# Nanobody variants against S-adenosylmethionine decarboxylase

The target, S-adenosylmethionine decarboxylase from Actinomycetes: MGDRVNDFDFTGTHVLCDISAVAPELIENDDHVLKAVLRGIEASGATLCGTQSKKFEPLGVTAVFVLSESHVSVHTYPERCSLFVDAFTCGTTCDPERIVHEVLRALGPCETRTSVIHRGTPARSLTSVVGAL

The starting nanobody, numbered sequentially along its chain: EVKLVESGGGLVQPGGSLRLSCAASGRVTSTDPMGWYRQTPGKQRDLVAGITADGYLVYGDSVKGRFTISRDNTKNTVYLQMNSLKPEDTAVYYCAAAAEEGSPVDLRIYWGQGTQVTVSS

Here is the predicted structure of the unmutated complex.
Amino acid sequence: MGDRVNDFDFTGTHVLCDISAVAPELIENDDHVLKAVLRGIEASGATLCGTQSKKFEPLGVTAVFVLSESHVSVHTYPERCSLFVDAFTCGTTCDPERIVHEVLRALGPCETRTSVIHRGTPARSLTSVVGAL
Amino acid sequence: EVKLVESGGGLVQPGGSLRLSCAASGRVTSTDPMGWYRQTPGKQRDLVAGITADGYLVYGDSVKGRFTISRDNTKNTVYLQMNSLKPEDTAVYYCAAAAEEGSPVDLRIYWGQGTQVTVSS
Repeated sequence: MGDRVNDFDFTGTHVLCDISAVAPELIENDDHVLKAVLRGIEASGATLCGTQSKKFEPLGVTAVFVLSESHVSVHTYPERCSLFVDAFTCGTTCDPERIVHEVLRALGPCETRTSVIHRGTPARSLTSVVGAL
Repeated sequence: EVKLVESGGGLVQPGGSLRLSCAASGRVTSTDPMGWYRQTPGKQRDLVAGITADGYLVYGDSVKGRFTISRDNTKNTVYLQMNSLKPEDTAVYYCAAAAEEGSPVDLRIYWGQGTQVTVSS
């Protein structure tokens, strides 16, 4: 059977991206930014479950996209032509880098600072964590 | 690699026109973000005009209505048509392209060497 039965494959990839020098017309367009995230979620193979957002005055949006595989968040700072994106997906079947990639391509050319963090404890690591020697 | 070659700069009178070209080669494709920036001495590079990967066009406030960006996807070339030029448009103009460097989340801006545009009588 093709079903996974290893419940301790507790891993994920977290992409944290600071984006700056974004054209004002793009960063002020909340809909454009959020649509880029949605395209990225589709490209990543993740499943969107829901979205919650908060618009700020005079400009700016914070949005969280709940995925079956985890989440994406976006925080825009139009007054600084900047935004933060973080994308986290569990397991190995989704590619959170594709989420950030689609956002960057909708906003670029721009400046970025990106960290990719691998999280969790792979199943093999669980068996070897205490087995130092 | 990414290589960007600008041409078309020069000296022009106020009210005149210039057309800048930027030929890209290497890892830049027709779907990559591209654009034009300009820099005056002592200041940061400012976005003049850009094309996003999904085809959205953006312009700096000071050039809207006067400048037009376009791209010939068959030649990987970006153009900037500059009309009604003013002395404050004097700057070095840089072509820029965003391309992957090592990963899809590490888009780096690649720059041309720049072309001088001087608007003066």

Every structure and binding outcome here was computationally predicted rather than measured.

Trial 1. Carrying Val58 to Phe, Ala99 to Val and Val105 to Leu, the binder formed a stronger predicted interaction than the start and became the working design. The larger Phe58 kept target Leu26 and reached Ala23 and Glu25. Leu105 added target Val15 to Glu97, Val100 and Thr114, though its backbone hydrogen bond to Thr114 disappeared. Val99 made no lasting contact.

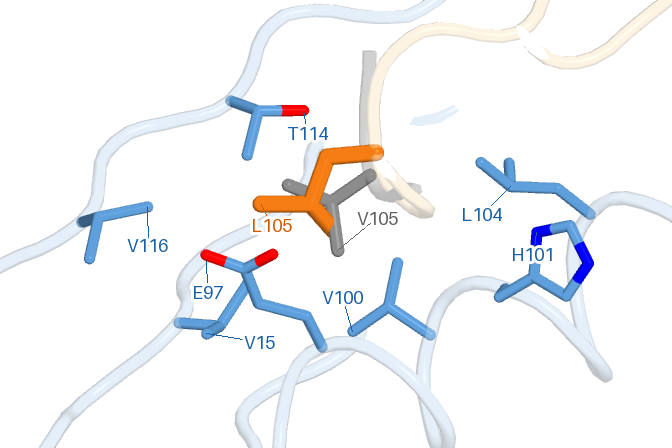
Val105 to Leu, with the old side chain gray, the new one orange, and target residues including Val15, Val100 and Thr114 blue. Only one of the repeated predictions is pictured each time, with dashes for its possible hydrogen bonds; the text follows the consensus of the predictions, so the two can differ.

Trial 2. Given Pro33 to Asp and Phe58 to Asn, the model expected greatly diminished binding. Asp33 traded proline's packing against target Arg105 and Gly108 for a salt bridge to Arg105, while binder Asp32 lost its own bridge there. Asn58 only grazed target Leu26. Replacing nonpolar contact with polar groups probably cost more than the new bridge returned.

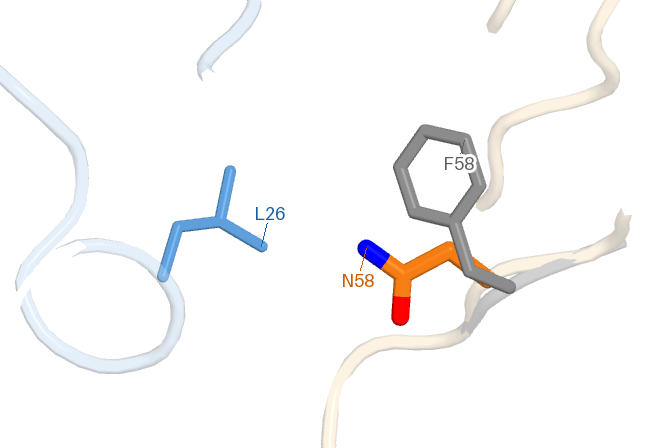
Phe58 to Asn beside target Leu26, with the old binder laid onto the new pose.

Trial 3. Asp54 to Gly left predicted affinity about level, and the working design stayed. Glycine gave up the salt bridge to target Arg39 and hardly reached that residue, suggesting the bridge contributed little overall.

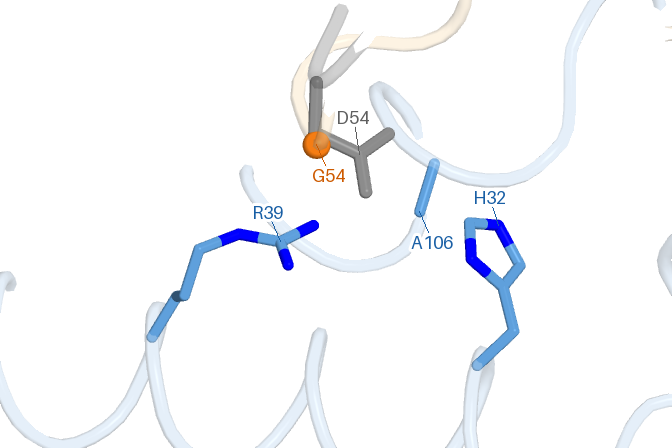
Asp54 to Gly near target His32, Arg39 and Ala106.

Trial 4. Asp32 to Glu, Asp54 to Gln and Glu100 to Asp had essentially no effect on predicted binding and were not kept. Position 32 lost its salt bridge to target Arg105, position 100 lost its bridge to target Arg98, and Gln54 met target Arg39 with a hydrogen bond instead. These charge pairs looked dispensable, perhaps because water competes well for such groups.

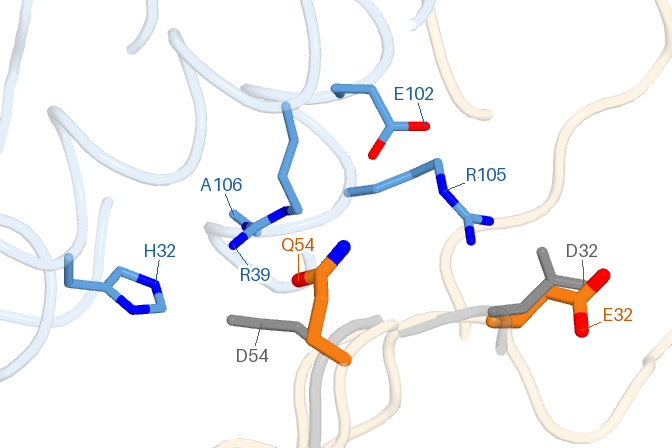
Asp54 to Gln and Asp32 to Glu, with target residues including Arg39 and Arg105.

Trial 5. In silico, the Phe58 to Val variant's affinity was on par with the working design, which retained Phe58. The pose shifted, and valine touched target Leu26 without reaching Ala23 or Glu25. Since this reversal cost little, the first trial's gain probably owed more to its other substitutions, of which only Leu105 steadily contacted the target.

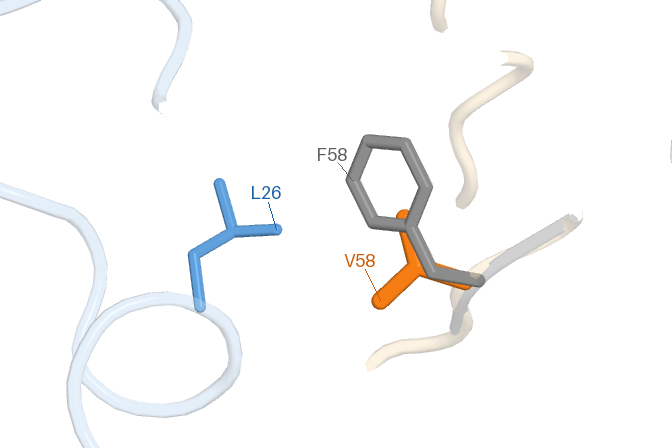
Phe58 to Val beside target Leu26, with the old binder laid onto the new pose.

Trial 6. Carrying Pro33 to Trp and Phe58 to Ile, the binder formed a weaker predicted interaction than the working design. Trp33 spread onto target Ala106 and Pro109, while Ile58 lay against target Leu26 and His32. Binder Thr52, however, lost touch with target Leu26 and Ala106. With valine tolerated at 58, crowding by tryptophan seemed the likelier cause, though it was not tested alone.

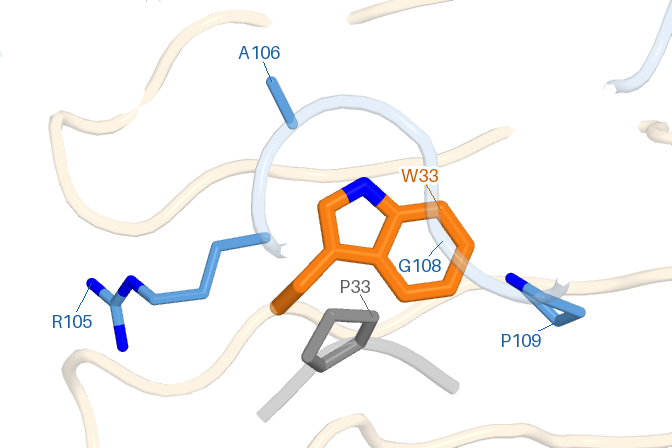
Pro33 to Trp with target Arg105, Ala106, Gly108 and Pro109.

Trial 7. Given Ala53 to Gln, Leu57 to Tyr and Leu107 to Asp, the model expected far poorer binding. It could not place the binder reliably, so the new contacts were unknown. Previously, Ala53 had rested against target Arg105, Leu57 had brushed target Glu25, and binder Leu107 had covered target Leu104 and Arg105. Putting a charge against that target leucine was one plausible problem.

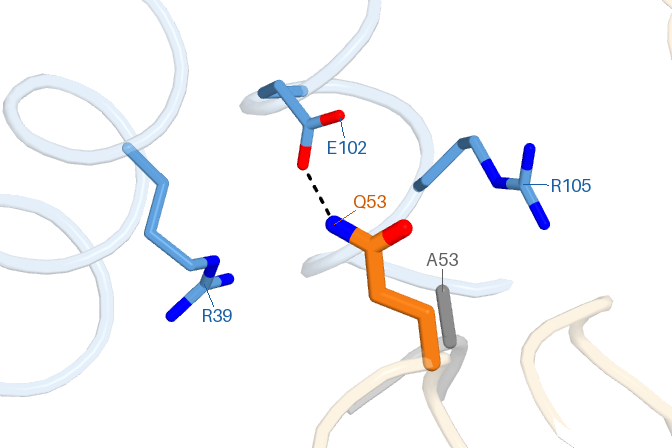
Ala53 to Gln near target Arg39, Glu102 and Arg105.

Trial 8. With Asp54 to Tyr, Phe58 to Met and Leu105 to His, predicted affinity went sharply down. Tyr54 exchanged the bridge to target Arg39 for a hydrogen bond to Glu102, and Met58 lost target Ala23. His105 hydrogen-bonded to target Glu97 but no longer reached Val15. A polar ring may have suited that valine-lined patch poorly, although the substitutions could not be separated.

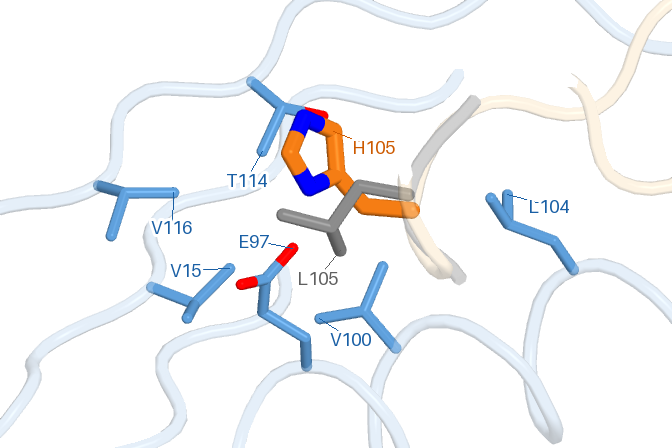
Leu105 to His among target residues including Val15, Glu97, Val100 and Thr114.

Trial 9. Ala53 to Asp and Asp54 to Tyr made little difference to predicted binding and were not carried forward. In a shifted pose, Asp53 formed a salt bridge to target Arg105 in place of alanine's backbone hydrogen bond, while binder Asp32 lost its bridge. Tyr54 leaned on target Arg39 without pairing charges. Gains and losses may have cancelled.

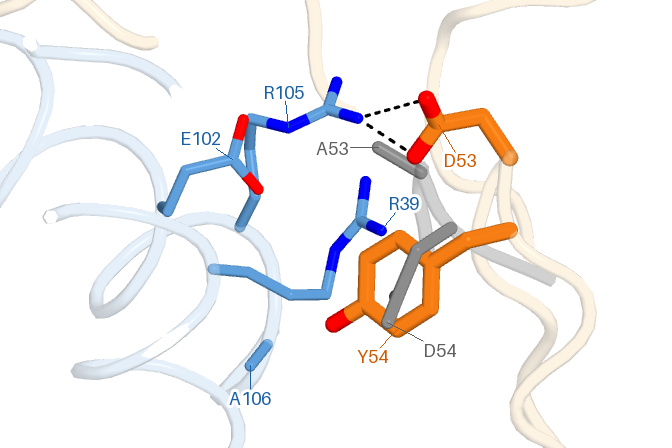
Ala53 to Asp and Asp54 to Tyr near target Arg39 and Arg105, with the old binder laid onto the new pose.

Trial 10. In silico, the affinity of the variant with Asp54 to Arg and Phe58 to Asn fell far below that of the working design. No dependable pose emerged to explain why. Arg54 could have repelled target Arg39, the aspartate's former partner. Asn58 had also featured in the second trial's large drop and may have been a poor neighbor for target Leu26.

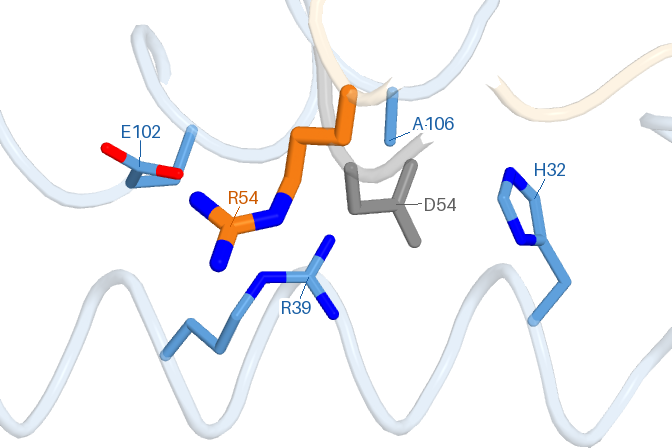
Asp54 to Arg with target His32, Arg39, Glu102 and Ala106.

Trial 11. Carrying Thr31 to Leu and Tyr56 to Phe, the binder formed a predicted interaction that roughly matched the working design's, and neither substitution was adopted. Leu31 dropped threonine's hydrogen bonds to target Arg105, although binder Thr52 gained a bond there, possibly compensating. Phe56 lost the hydrogen bond to target Asn29 and the contact with Leu26, sitting against His32 and Arg39.

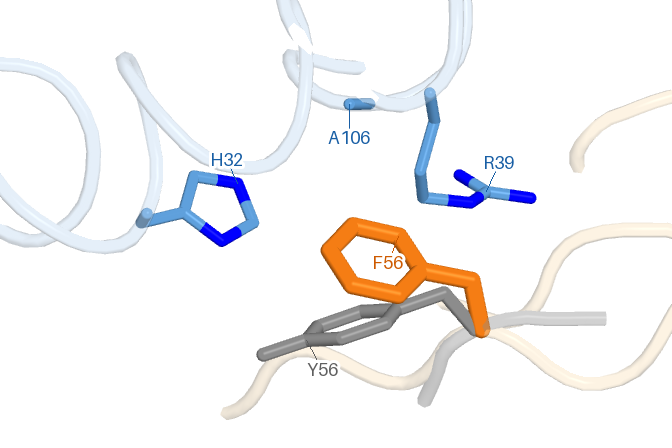
Tyr56 to Phe near target His32, Arg39 and Ala106, with the old binder laid onto the new pose.

Trial 12. Given Tyr56 to Phe and Pro104 to Gln, the model expected improved binding, and both entered the working design. Phe56 stayed against target Leu26 and His32, again without the Asn29 bond. Gln104 preserved proline's contacts with target Glu97, Arg98 and His101 and added a hydrogen bond to Asp95. That longer polar reach was a plausible source of the gain, but Gln104 was never tested alone.

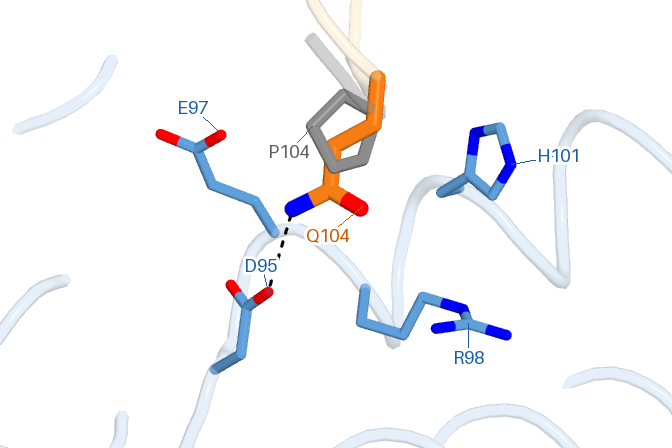
Pro104 to Gln with target Asp95, Glu97, Arg98 and His101.

Trial 13. Asp54 to Tyr, this time alone, sent predicted affinity down. Tyrosine still touched target Arg39 and hydrogen-bonded to Glu102, but the salt bridge went, as did binder Thr31's backbone bond to target Arg105. Because glycine and glutamine had been tolerated, the missing bridge was an unlikely explanation. The ring may have fitted awkwardly, a cost perhaps offset by Asp53 and the shifted pose in the ninth trial.

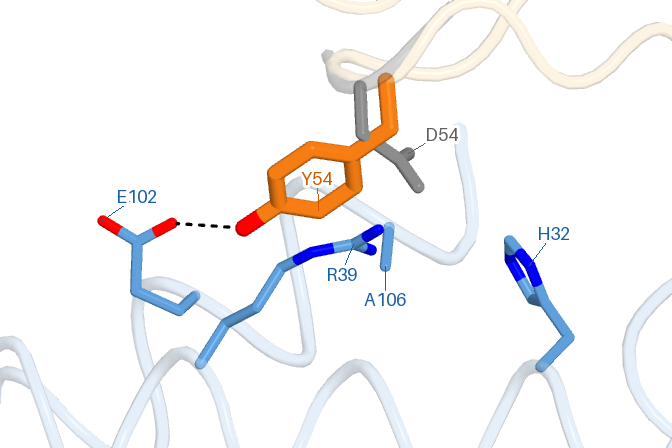
Asp54 to Tyr with target His32, Arg39, Glu102 and Ala106.

Trial 14. Asp106 to Asn improved predicted binding and joined the working design. The aspartate had made no stable contact, whereas asparagine hydrogen-bonded to the backbone of target Thr114, in a strand. An amide can donate a hydrogen bond where a carboxylate cannot, which probably explained the gain. It came even though binder Thr31 and Asp32 lost their bonds to target Arg105.

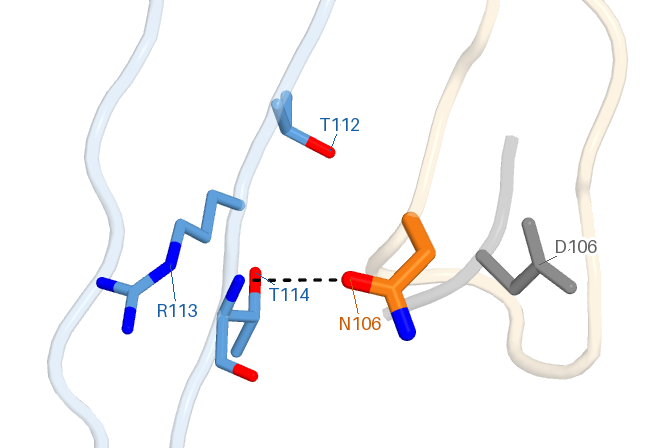
Asp106 to Asn beside target Thr112, Arg113 and Thr114.

Trial 15. In silico, the variant with Thr52 to Ser, Leu105 to Trp and Leu107 to Val declined steeply in affinity relative to the working design. Ser52 exchanged target Gly108 for target Leu107. Trp105 hydrogen-bonded to target Glu97 but lost Val100, His101 and its backbone bond to Thr114. Val107 kept its backbone bonds to target Thr112 but fell short of Leu104 and Cys110. The lost hydrophobic packing was a likely cause.

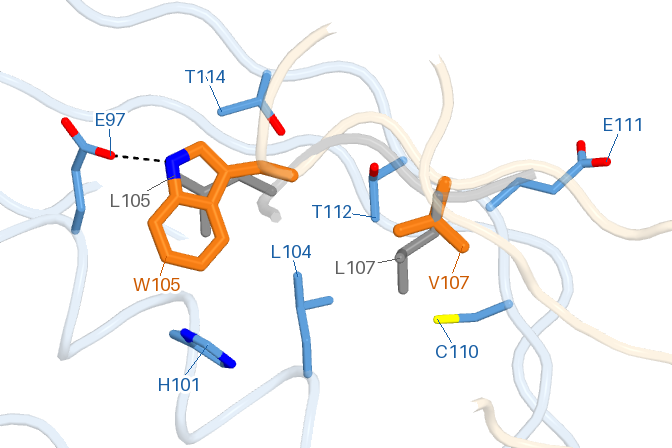
Leu105 to Trp and Leu107 to Val, with target residues including Glu97, Leu104, Thr112 and Thr114.

The best design overall came from the fourteenth trial and was predicted to bind far better than the start. It carried Tyr56 to Phe, Val58 to Phe, Ala99 to Val, Pro104 to Gln, Val105 to Leu and Asp106 to Asn.

Its sequence: EVKLVESGGGLVQPGGSLRLSCAASGRVTSTDPMGWYRQTPGKQRDLVAGITADGFLFYGDSVKGRFTISRDNTKNTVYLQMNSLKPEDTAVYYCAAAVEEGSQLNLRIYWGQGTQVTVSS

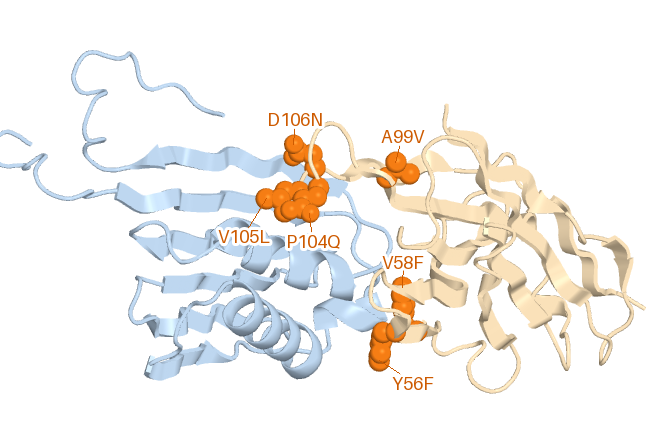
The final complex, with the target pale blue, the binder pale orange, and side chains that differ from the start as orange spheres.

Against this target, the predictions favored a CDR3 loop that bonded to the target strand at Glu111 to Thr114 while covering the helix residues Val100, His101 and Leu104. That meant leucines at binder positions 105 and 107, a neutral amide at 106, and probably glutamine at 104. Elsewhere they favored binder Pro33 against target Gly108 and Pro109, CDR2 backbone bonds to target Arg105, and an aromatic ring at binder position 56 with Phe or Val at 58 over target Leu26.

Salt bridges from binder positions 32, 54 and 100 appeared optional, yet tyrosine alone at 54 lowered predicted affinity. The other binder changes to avoid were seen only in combinations and remained less certain: Asp or Trp at 33, Arg at 54, Asn at 58, His or Trp at 105, and a charged or shorter side chain at 107.